Researcher: Which surface of the target, a CULT domain-containing protein from Filarioidea, does this nanobody cover?

Target: MLVGGARSGSWSGSRAKGGDVVSSNILIDIQVYHRYMYLLWLMCYVVLTVPAGSMTLLCRNCGHSIVKGSALTNEKSAKAIRSYNMSILGRNQLVQVFENAVPEKFDVITASTAELELTGKSHIADTWWPNYEWTVCICPRCGFHLGWSFQSGNIQAKVHKSFVGLVLDYLISEGYVNVMTWVPQFGDG

Starting nanobody: QVQLQESGGGVVGPGGSLRLACAFSGRLSSNYRLAWFRQTPGEERDFVAAIDWSGSRTSYGDFVEGRFTITRDNAKNTVNLQMNFLKPEDTADYYCAAADELRPGGTIRYWGQGTQVTVSS

Structure prediction before any mutation:
């Protein structure tokens, strides 16, 4: 019985030198092993070649990178009129729906940080998160409104906490853009 | 600083038409939506219609059912509400309002004085 090779499996049968039986069974096991490993390698290869850019949400207006999936949070508010869960960048995220006075409805996700420009003053009035002041946030590249920054203004309540609320419909995933197929544009006129 | 003034209210029979106008003065940024609300005594104000700065995005309350049309004339600083097929249920005070669409929740801060619409049988 050869205890050669770190990869030999156990099998029934007689020991034989020169390995007619052992060599045949080892080769058969190696063939099956290589096919299985080859198929697993193909599966891993396909997974590893998925574009790395799918981890970011972009401004839908101009494509500027706004927020990484790792920064997404679930800051709950009782002011939401409803909520639901959605897979965003491979993460299960809380989406909360708010309504302004016009009225308009916004599907909002939250993040601890994002690439945004704050514009104007902060305000406590009409906030969607009680005890948090809000400030309008725009895309730093194109100026498109993307959401609001929310900040605790009460030092006595906590040291300092802030997060951003982003309007889901104003964003697009980098992965969606990267996997979009080329569609030829044929003029009809 | 922003002032709103309605006109065009009055009395009409059922199925009739009225055109309300709202003149606004002061400086409104492109973030403002102009809107119409209505109120009957003892009730909260109901949303009627709104229009954005460009005039291309409009919205209506469910009870409108395609009977009203909001339009905007930036050259004249006016917003108009064309009301057709009026019903007795449309009897109310109609208010023009300006709302900053970038403000999250809360209440509208710029209101006109109101104009009465009466639909009598």
């Amino acid at each position: 019985m050869l205890v050669g090779g770190a990869r030999s499996g156990s099998w029934s049968g007689s020991r034989a030198k020169g390995g007619d039986v052992v060599s045949s069974n080892i080769l058969i096991d190696i063939q099956v092993y290589h096919r299985y490993m080859y198929l697993l390698w193909l599966m891993c290869y396909v997974v590893l070649t998925v574009p790395a850019g799918s981890m970011t949400l972009l401004c839908r207006n101009c494509g500027h990178s706004i927020v990484k999936g790792s920064a997404l949070t679930n800051e709950k508010s009782a002011k939401a009129i409803r909520s639901y869960n959605m897979s965003i960048l491979g993460r299960n995220q809380l989406v909360q729906v708010f309504e302004n006075a016009v009225p308009e409805k916004f599907d909002v996700i939250t993040a601890s940080t994002a690439e945004l420009e704050l514009t104007g003053k902060s305000h406590i009035a009409d906030t969607w998160w009680p005890n948090y002041e809000w400030t309008v946030c725009i895309c730093p590249r194109c100026g498109f409104h993307l959401g609001w920054s929310f900040q605790s203004g009460n030092i006595q309540a906590k040291v300092h906490k802030s997060f951003v609320g982003l309007v889901l419909d104003y964003l697009i995933s980098e992965g969606y853009v990267n996997v979009m197929t080329w569609v030829p544009q044929f003029g009809d006129g | 600083q922003v002032q709103l003034q309605e006109s065009g209210g009055g009395v009409v029979g059922p199925g009739g038409s009225l055109r309300l106008a709202c003149a606004f003065s002061g400086r409104l940024s492109s973030n403002y939506r102009l809107a119409w609300f209505r109120q009957t005594p003892g009730e909260e104000r109901d949303f009627v219609a709104a229009i954005d700065w460009s005039g291309s995005r409009t919205s209506y309350g469910d009870f409108v059912e395609g009977r009203f049309t909001i339009t905007r004339d930036n050259a004249k600083n006016t917003v108009n509400l064309q009301m057709n097929f009026l019903k007795p249920e449309d009897t109310a005070d109609y208010y023009c309002a300006a709302a900053d669409e970038l403000r999250p929740g809360g209440t509208i801060r710029y209101w006109g004085q109101g104009t009465q619409v009466t639909v009598s049988s």

Modeller: It covers a loop from target Asn100 to Glu104, another around Asp126, and an aromatic patch of Trp128, Trp134 and Trp148, mostly using CDR3. Numbering is sequential along each chain. All structures and binding effects here come from computation, not measurement.

Researcher: Take Pro104→Leu in the binder's CDR3. The proline rests against those target tryptophans.

Modeller: That swap is computed to be strongly unfavorable. No reliable pose emerges. Leucine is hydrophobic too, so proline's compact ring or backbone constraint probably matters.

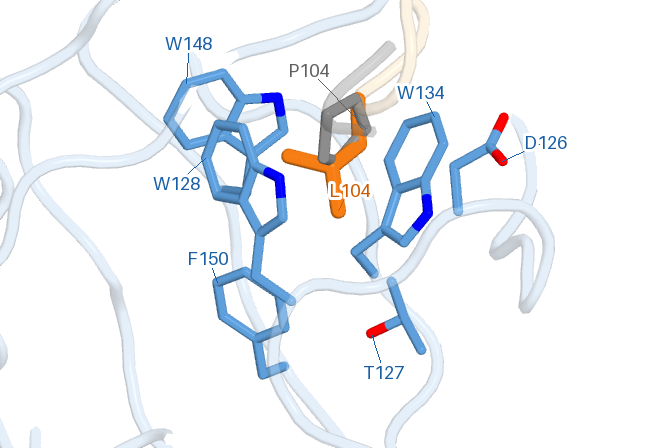
Pro104→Leu beside target Trp128, Trp134 and Trp148, with the old side chain gray, the new orange and target residues blue. The close-ups each come from a single predicted structure, whose polar contacts are dashed; the description keeps to bonds found in a majority of the models.

Researcher: And Arg33→Asn/Pro104→Tyr? Arg33, in CDR1, touches target Val102 and forms a salt bridge with target Glu104.

Modeller: The pair is computed to be very unfavorable. The binder's placement becomes uncertain, and either swap could be responsible.

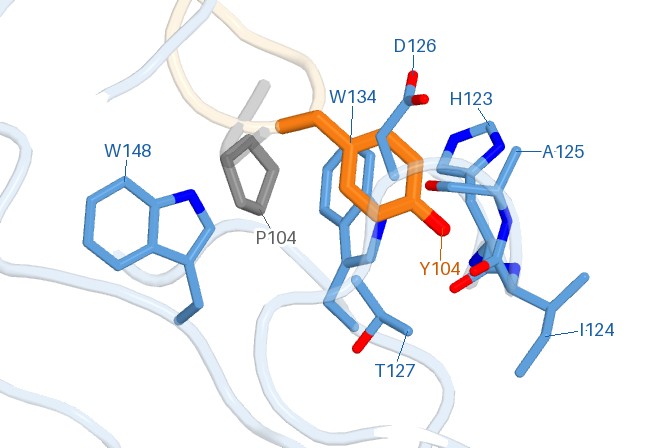
Pro104→Tyr, overlaid on the parent's pose, near target Trp134 and Trp148.

Researcher: What about Arg33→Tyr alone, at that same contact?

Modeller: It is computed to be sharply unfavorable, with no trustworthy pose. Tyrosine lacks the positive charge, and its rigid ring may fit poorly where a flexible chain lay.

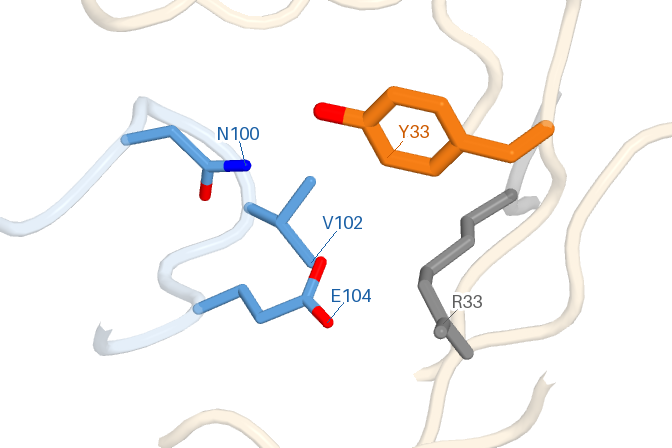
Arg33→Tyr near target Asn100, Val102 and Glu104.

Researcher: Leu102→Ile/Pro104→Arg? The CDR3 leucine lies against target Val136 and His145, with a backbone hydrogen bond to Trp148.

Modeller: This step is computed to be strongly unfavorable and yields no dependable pose. Branching nearer the backbone, or losing proline, could upset the fit.

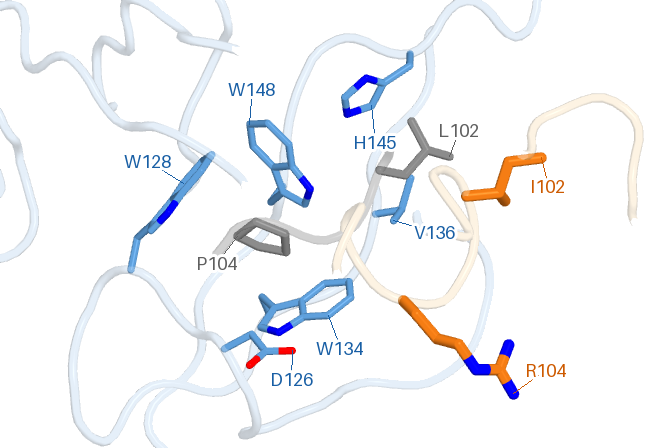
Leu102→Ile/Pro104→Arg, overlaid on the parent's pose, near target Trp134, Val136 and Trp148.

Researcher: Arg33→Gln/Arg103→Lys? Arg33 pairs with target Glu104, while Arg103, in CDR3, touches target Trp134 and pairs with Asp126.

Modeller: Together they are computed to be unfavorable. The new residues still touch target Val102 and Trp134, but both salt bridges vanish, as does binder Gly105's backbone bond to target Asp126. Those losses may outweigh the extra contacts binder Pro104 gains.

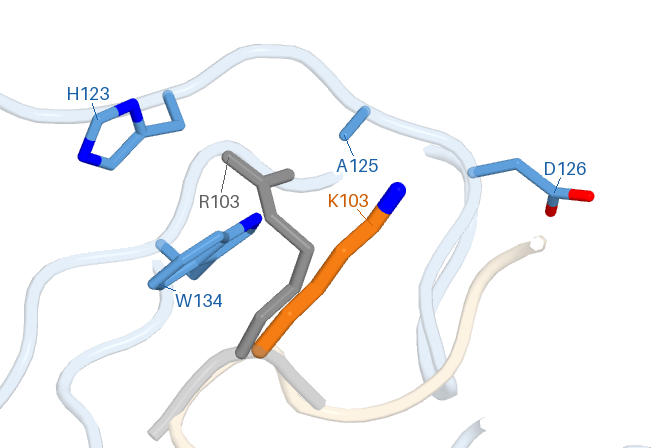
Arg103→Lys near target Asp126 and Trp134.

Researcher: Ile108→His? This CDR3 isoleucine sits against target Ala101.

Modeller: That is computed to be favorable, and it enters the parent sequence. Histidine only grazes target Ala101 and Asp126. However, binder Ala99 and Arg109 now contact Ala101, with Arg109 hydrogen-bonding to its backbone, so the benefit may come from letting neighbors settle.

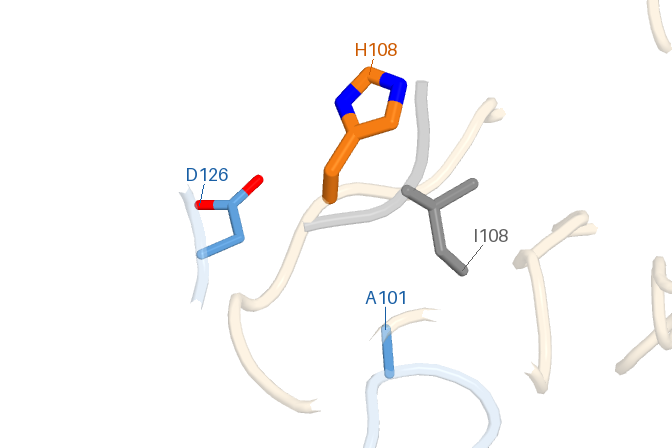
Ile108→His near target Ala101 and Asp126.

Researcher: Pro104→Tyr by itself? In this parent, the proline also touches target Phe150 and shares a backbone hydrogen bond with Trp128.

Modeller: The swap is computed to be highly unfavorable, leaving the pose unresolved. The aromatic patch apparently cannot accommodate so large a replacement.

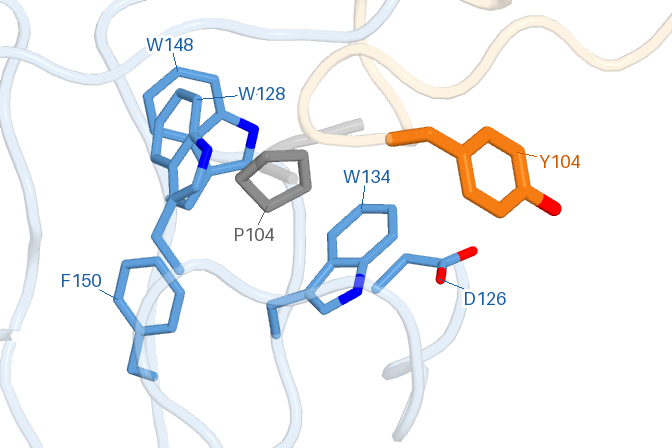
Pro104→Tyr, overlaid on the parent's pose, near target Trp128, Trp134, Trp148 and Phe150.

Researcher: Arg33→Gly/Arg103→Glu? Here Arg33 touches just target Val102, while Arg103 still meets Trp134 and Asp126.

Modeller: The combination is computed to be unfavorable. Glycine hardly reaches target Val102. Glutamate stays against Trp134 but cannot pair with the like-charged Asp126, and binder Arg109 releases target Ala101. Any of these losses could contribute.

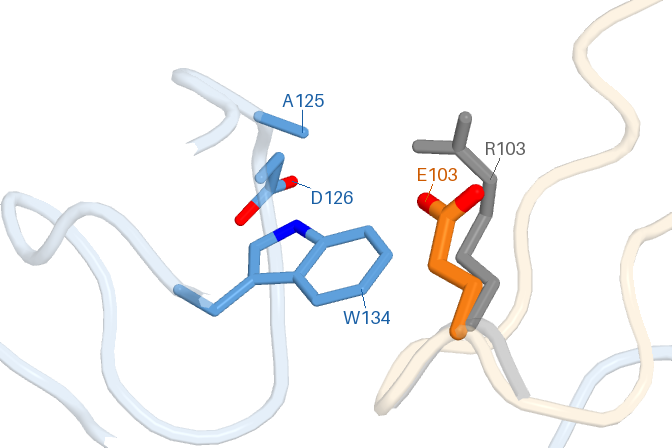
Arg103→Glu near target Ala125, Asp126 and Trp134.

Researcher: Pro104→Val, a similarly sized residue against the target's aromatic patch?

Modeller: It is computed to be strongly unfavorable. Valine touches the target tryptophans and Thr127, but loses Phe150 and the backbone bond to Trp128. Binder Arg109 also leaves target Ala101. This suggests that proline supplies a loop shape that size alone cannot reproduce.

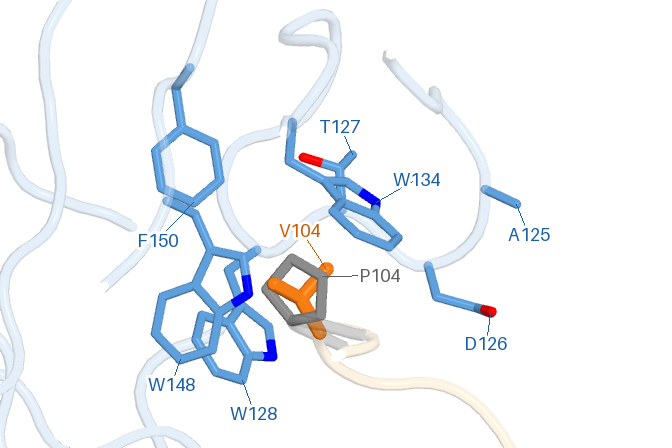
Pro104→Val near target Trp128, Trp134, Trp148 and Phe150.

Researcher: Arg33→Leu/Pro104→Tyr, at the contacts with target Val102 and the aromatic patch?

Modeller: This pairing is computed to be very unfavorable, without a credible pose. Tyrosine does that alone, so we learn little about leucine.

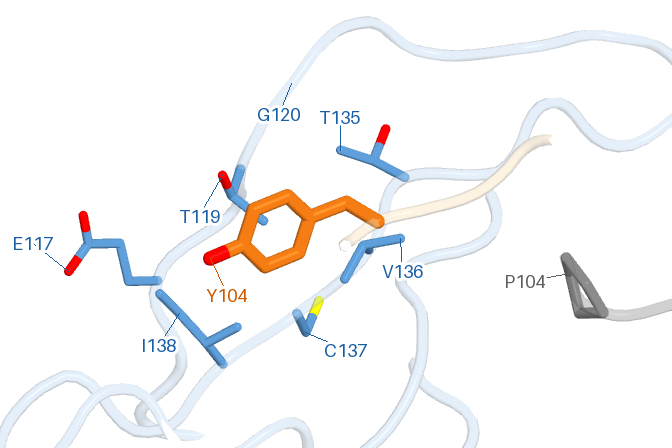
Pro104→Tyr, overlaid on the parent's pose, with target Thr135, Val136, Cys137 and Ile138.

Researcher: Ala99→Gly/Gly106→Ala, both in CDR3? Ala99 touches target Ala101 and Val102; Gly106 brushes Asn100, Ala101 and Asp126.

Modeller: The step is computed to be strongly unfavorable. Ala106 meets target Ala101, but Gly99 has no lasting contact and binder Arg109 stops packing on Ala101. Removing Ala99's methyl group may loosen this region, though the swaps' effects are entangled.

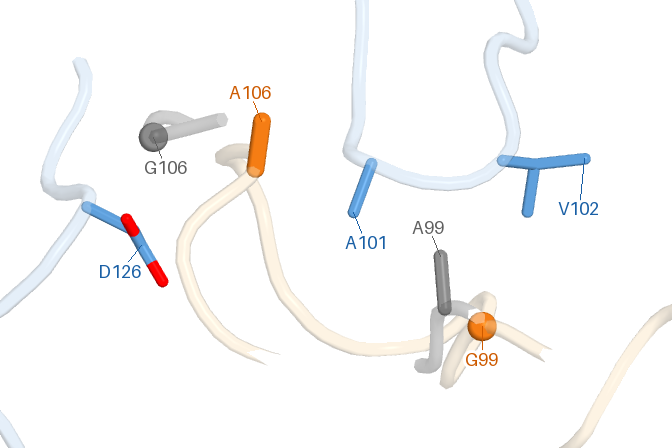
Ala99→Gly/Gly106→Ala near target Ala101, Val102 and Asp126.

Researcher: Gly105→His? This CDR3 glycine bonds backbone to backbone with target Asp126.

Modeller: That is computed to be unfavorable. Histidine lies against target Asp126 and Thr127, and the backbone bond moves to Ala101. The added bulk may strain a turn that suits glycine.

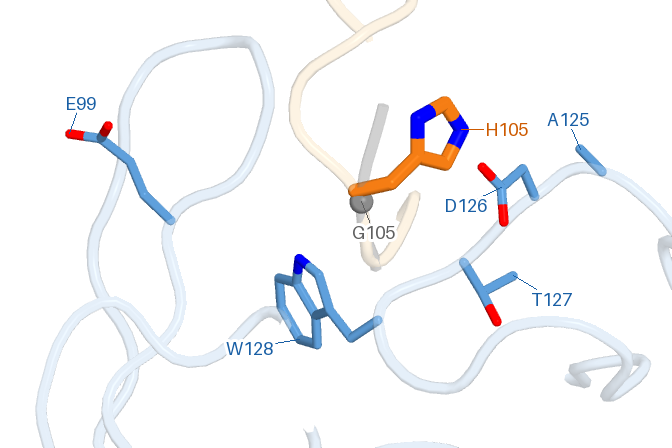
Gly105→His near target Asp126, Thr127 and Trp128.

Researcher: Ala50→Trp/Gly106→Arg? Ala50, in CDR2, scarcely reaches target Val102, and Gly106 only skims Asn100, Ala101 and Asp126.

Modeller: The pair is computed to be favorable, and both join His108 in the parent sequence. Trp50 covers target Val102 and hydrogen-bonds to Pro103's backbone. Arg106 lies along target Glu99 and Asn100, forming a salt bridge with Glu99. Binder Arg103 loses its bridge to target Asp126, but Thr107 gains a hydrogen bond there, and Gly105 now bonds to target Ala101. Both larger side chains plausibly use vacant space, though neither can be credited separately.

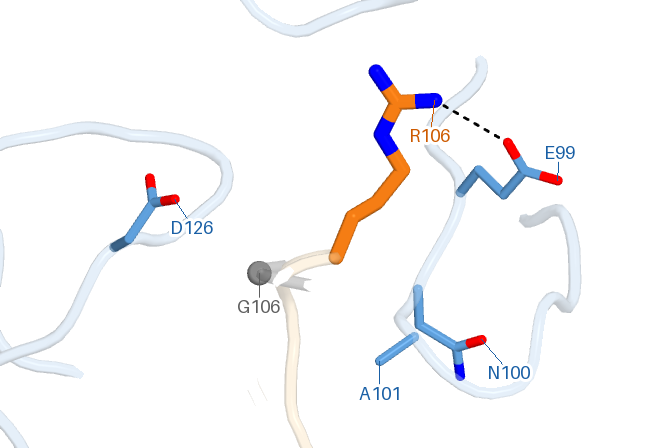
Gly106→Arg near target Glu99, Asn100, Ala101 and Asp126.

Researcher: Ala35→Gly/Ala99→Gly? Ala35, in CDR1, grazes target Val102, and Ala99 rests on Ala101 and Val102.

Modeller: These swaps are computed to be unfavorable. Gly35 loses steady contact and Gly99 only brushes target Val102. Removing the methyl groups probably leaves gaps around that valine.

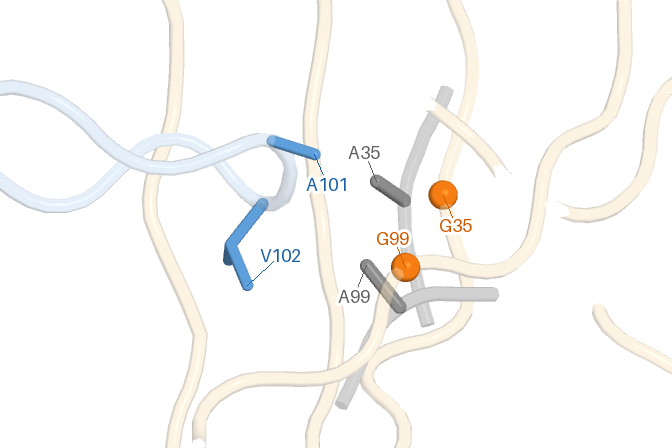
Ala35→Gly/Ala99→Gly near target Ala101 and Val102.

Researcher: Arg33→Ser/Arg109→Gln? In this parent, Arg33 touches target Val102 and again pairs with Glu104; Arg109, in CDR3, holds target Ala101.

Modeller: This is computed to be highly unfavorable, and no convincing pose remains. Shorter, neutral side chains may lose their grip on that target loop.

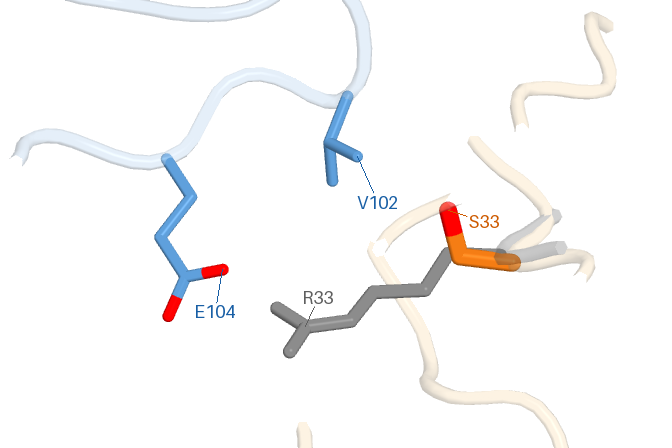
Arg33→Ser, overlaid on the parent's pose, near target Val102 and Glu104.

Researcher: Leu102→Val/Gly105→Ala? The leucine contacts target Val136, His145 and Trp148; the glycine bonds to target Ala101's backbone.

Modeller: The step is computed to be strongly unfavorable, with the binder's position unsettled. Valine may fall short, or alanine may hinder the turn.

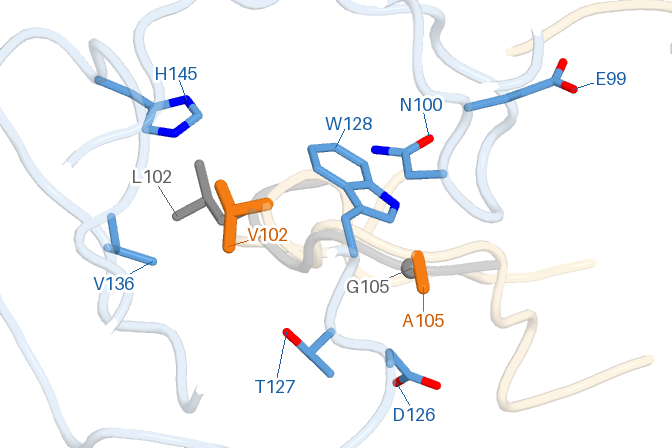
Leu102→Val/Gly105→Ala, overlaid on the parent's pose, near target Asp126, Val136 and His145.

Researcher: Which design comes out best, and what does this target want?

Modeller: The best carries Ala50→Trp/Gly106→Arg/Ile108→His. It is computed to be far more favorable than the start, with a confidently predicted interface.

Final nanobody: QVQLQESGGGVVGPGGSLRLACAFSGRLSSNYRLAWFRQTPGEERDFVAWIDWSGSRTSYGDFVEGRFTITRDNAKNTVNLQMNFLKPEDTADYYCAAADELRPGRTHRYWGQGTQVTVSS

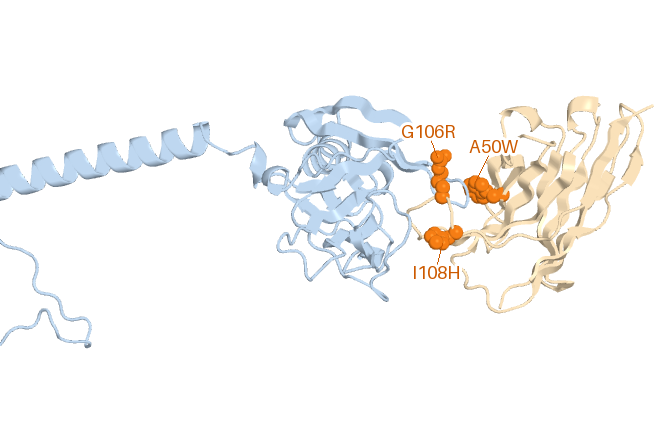
The final complex, target pale blue and binder pale orange, with side chains that differ from the start as orange spheres.

Modeller: Above all, the predictions favor binder Pro104 against the target's aromatic patch, with Gly105 next to it and His108 further along. They favor nonpolar cover for target Val102, from binder Ala99 and Trp50, and long positive side chains at binder positions 33 and 106, facing target Glu104 and Glu99. Binder Leu102 against target Val136, Arg103 against Trp134 and Arg109 against Ala101 also look worth keeping. The evidence for those, and for positions 50, 99 and 106, comes only from paired swaps. The predictions argue against replacing the proline, adding bulk at 105, putting tyrosine at 33, or trimming side chains around target Val102.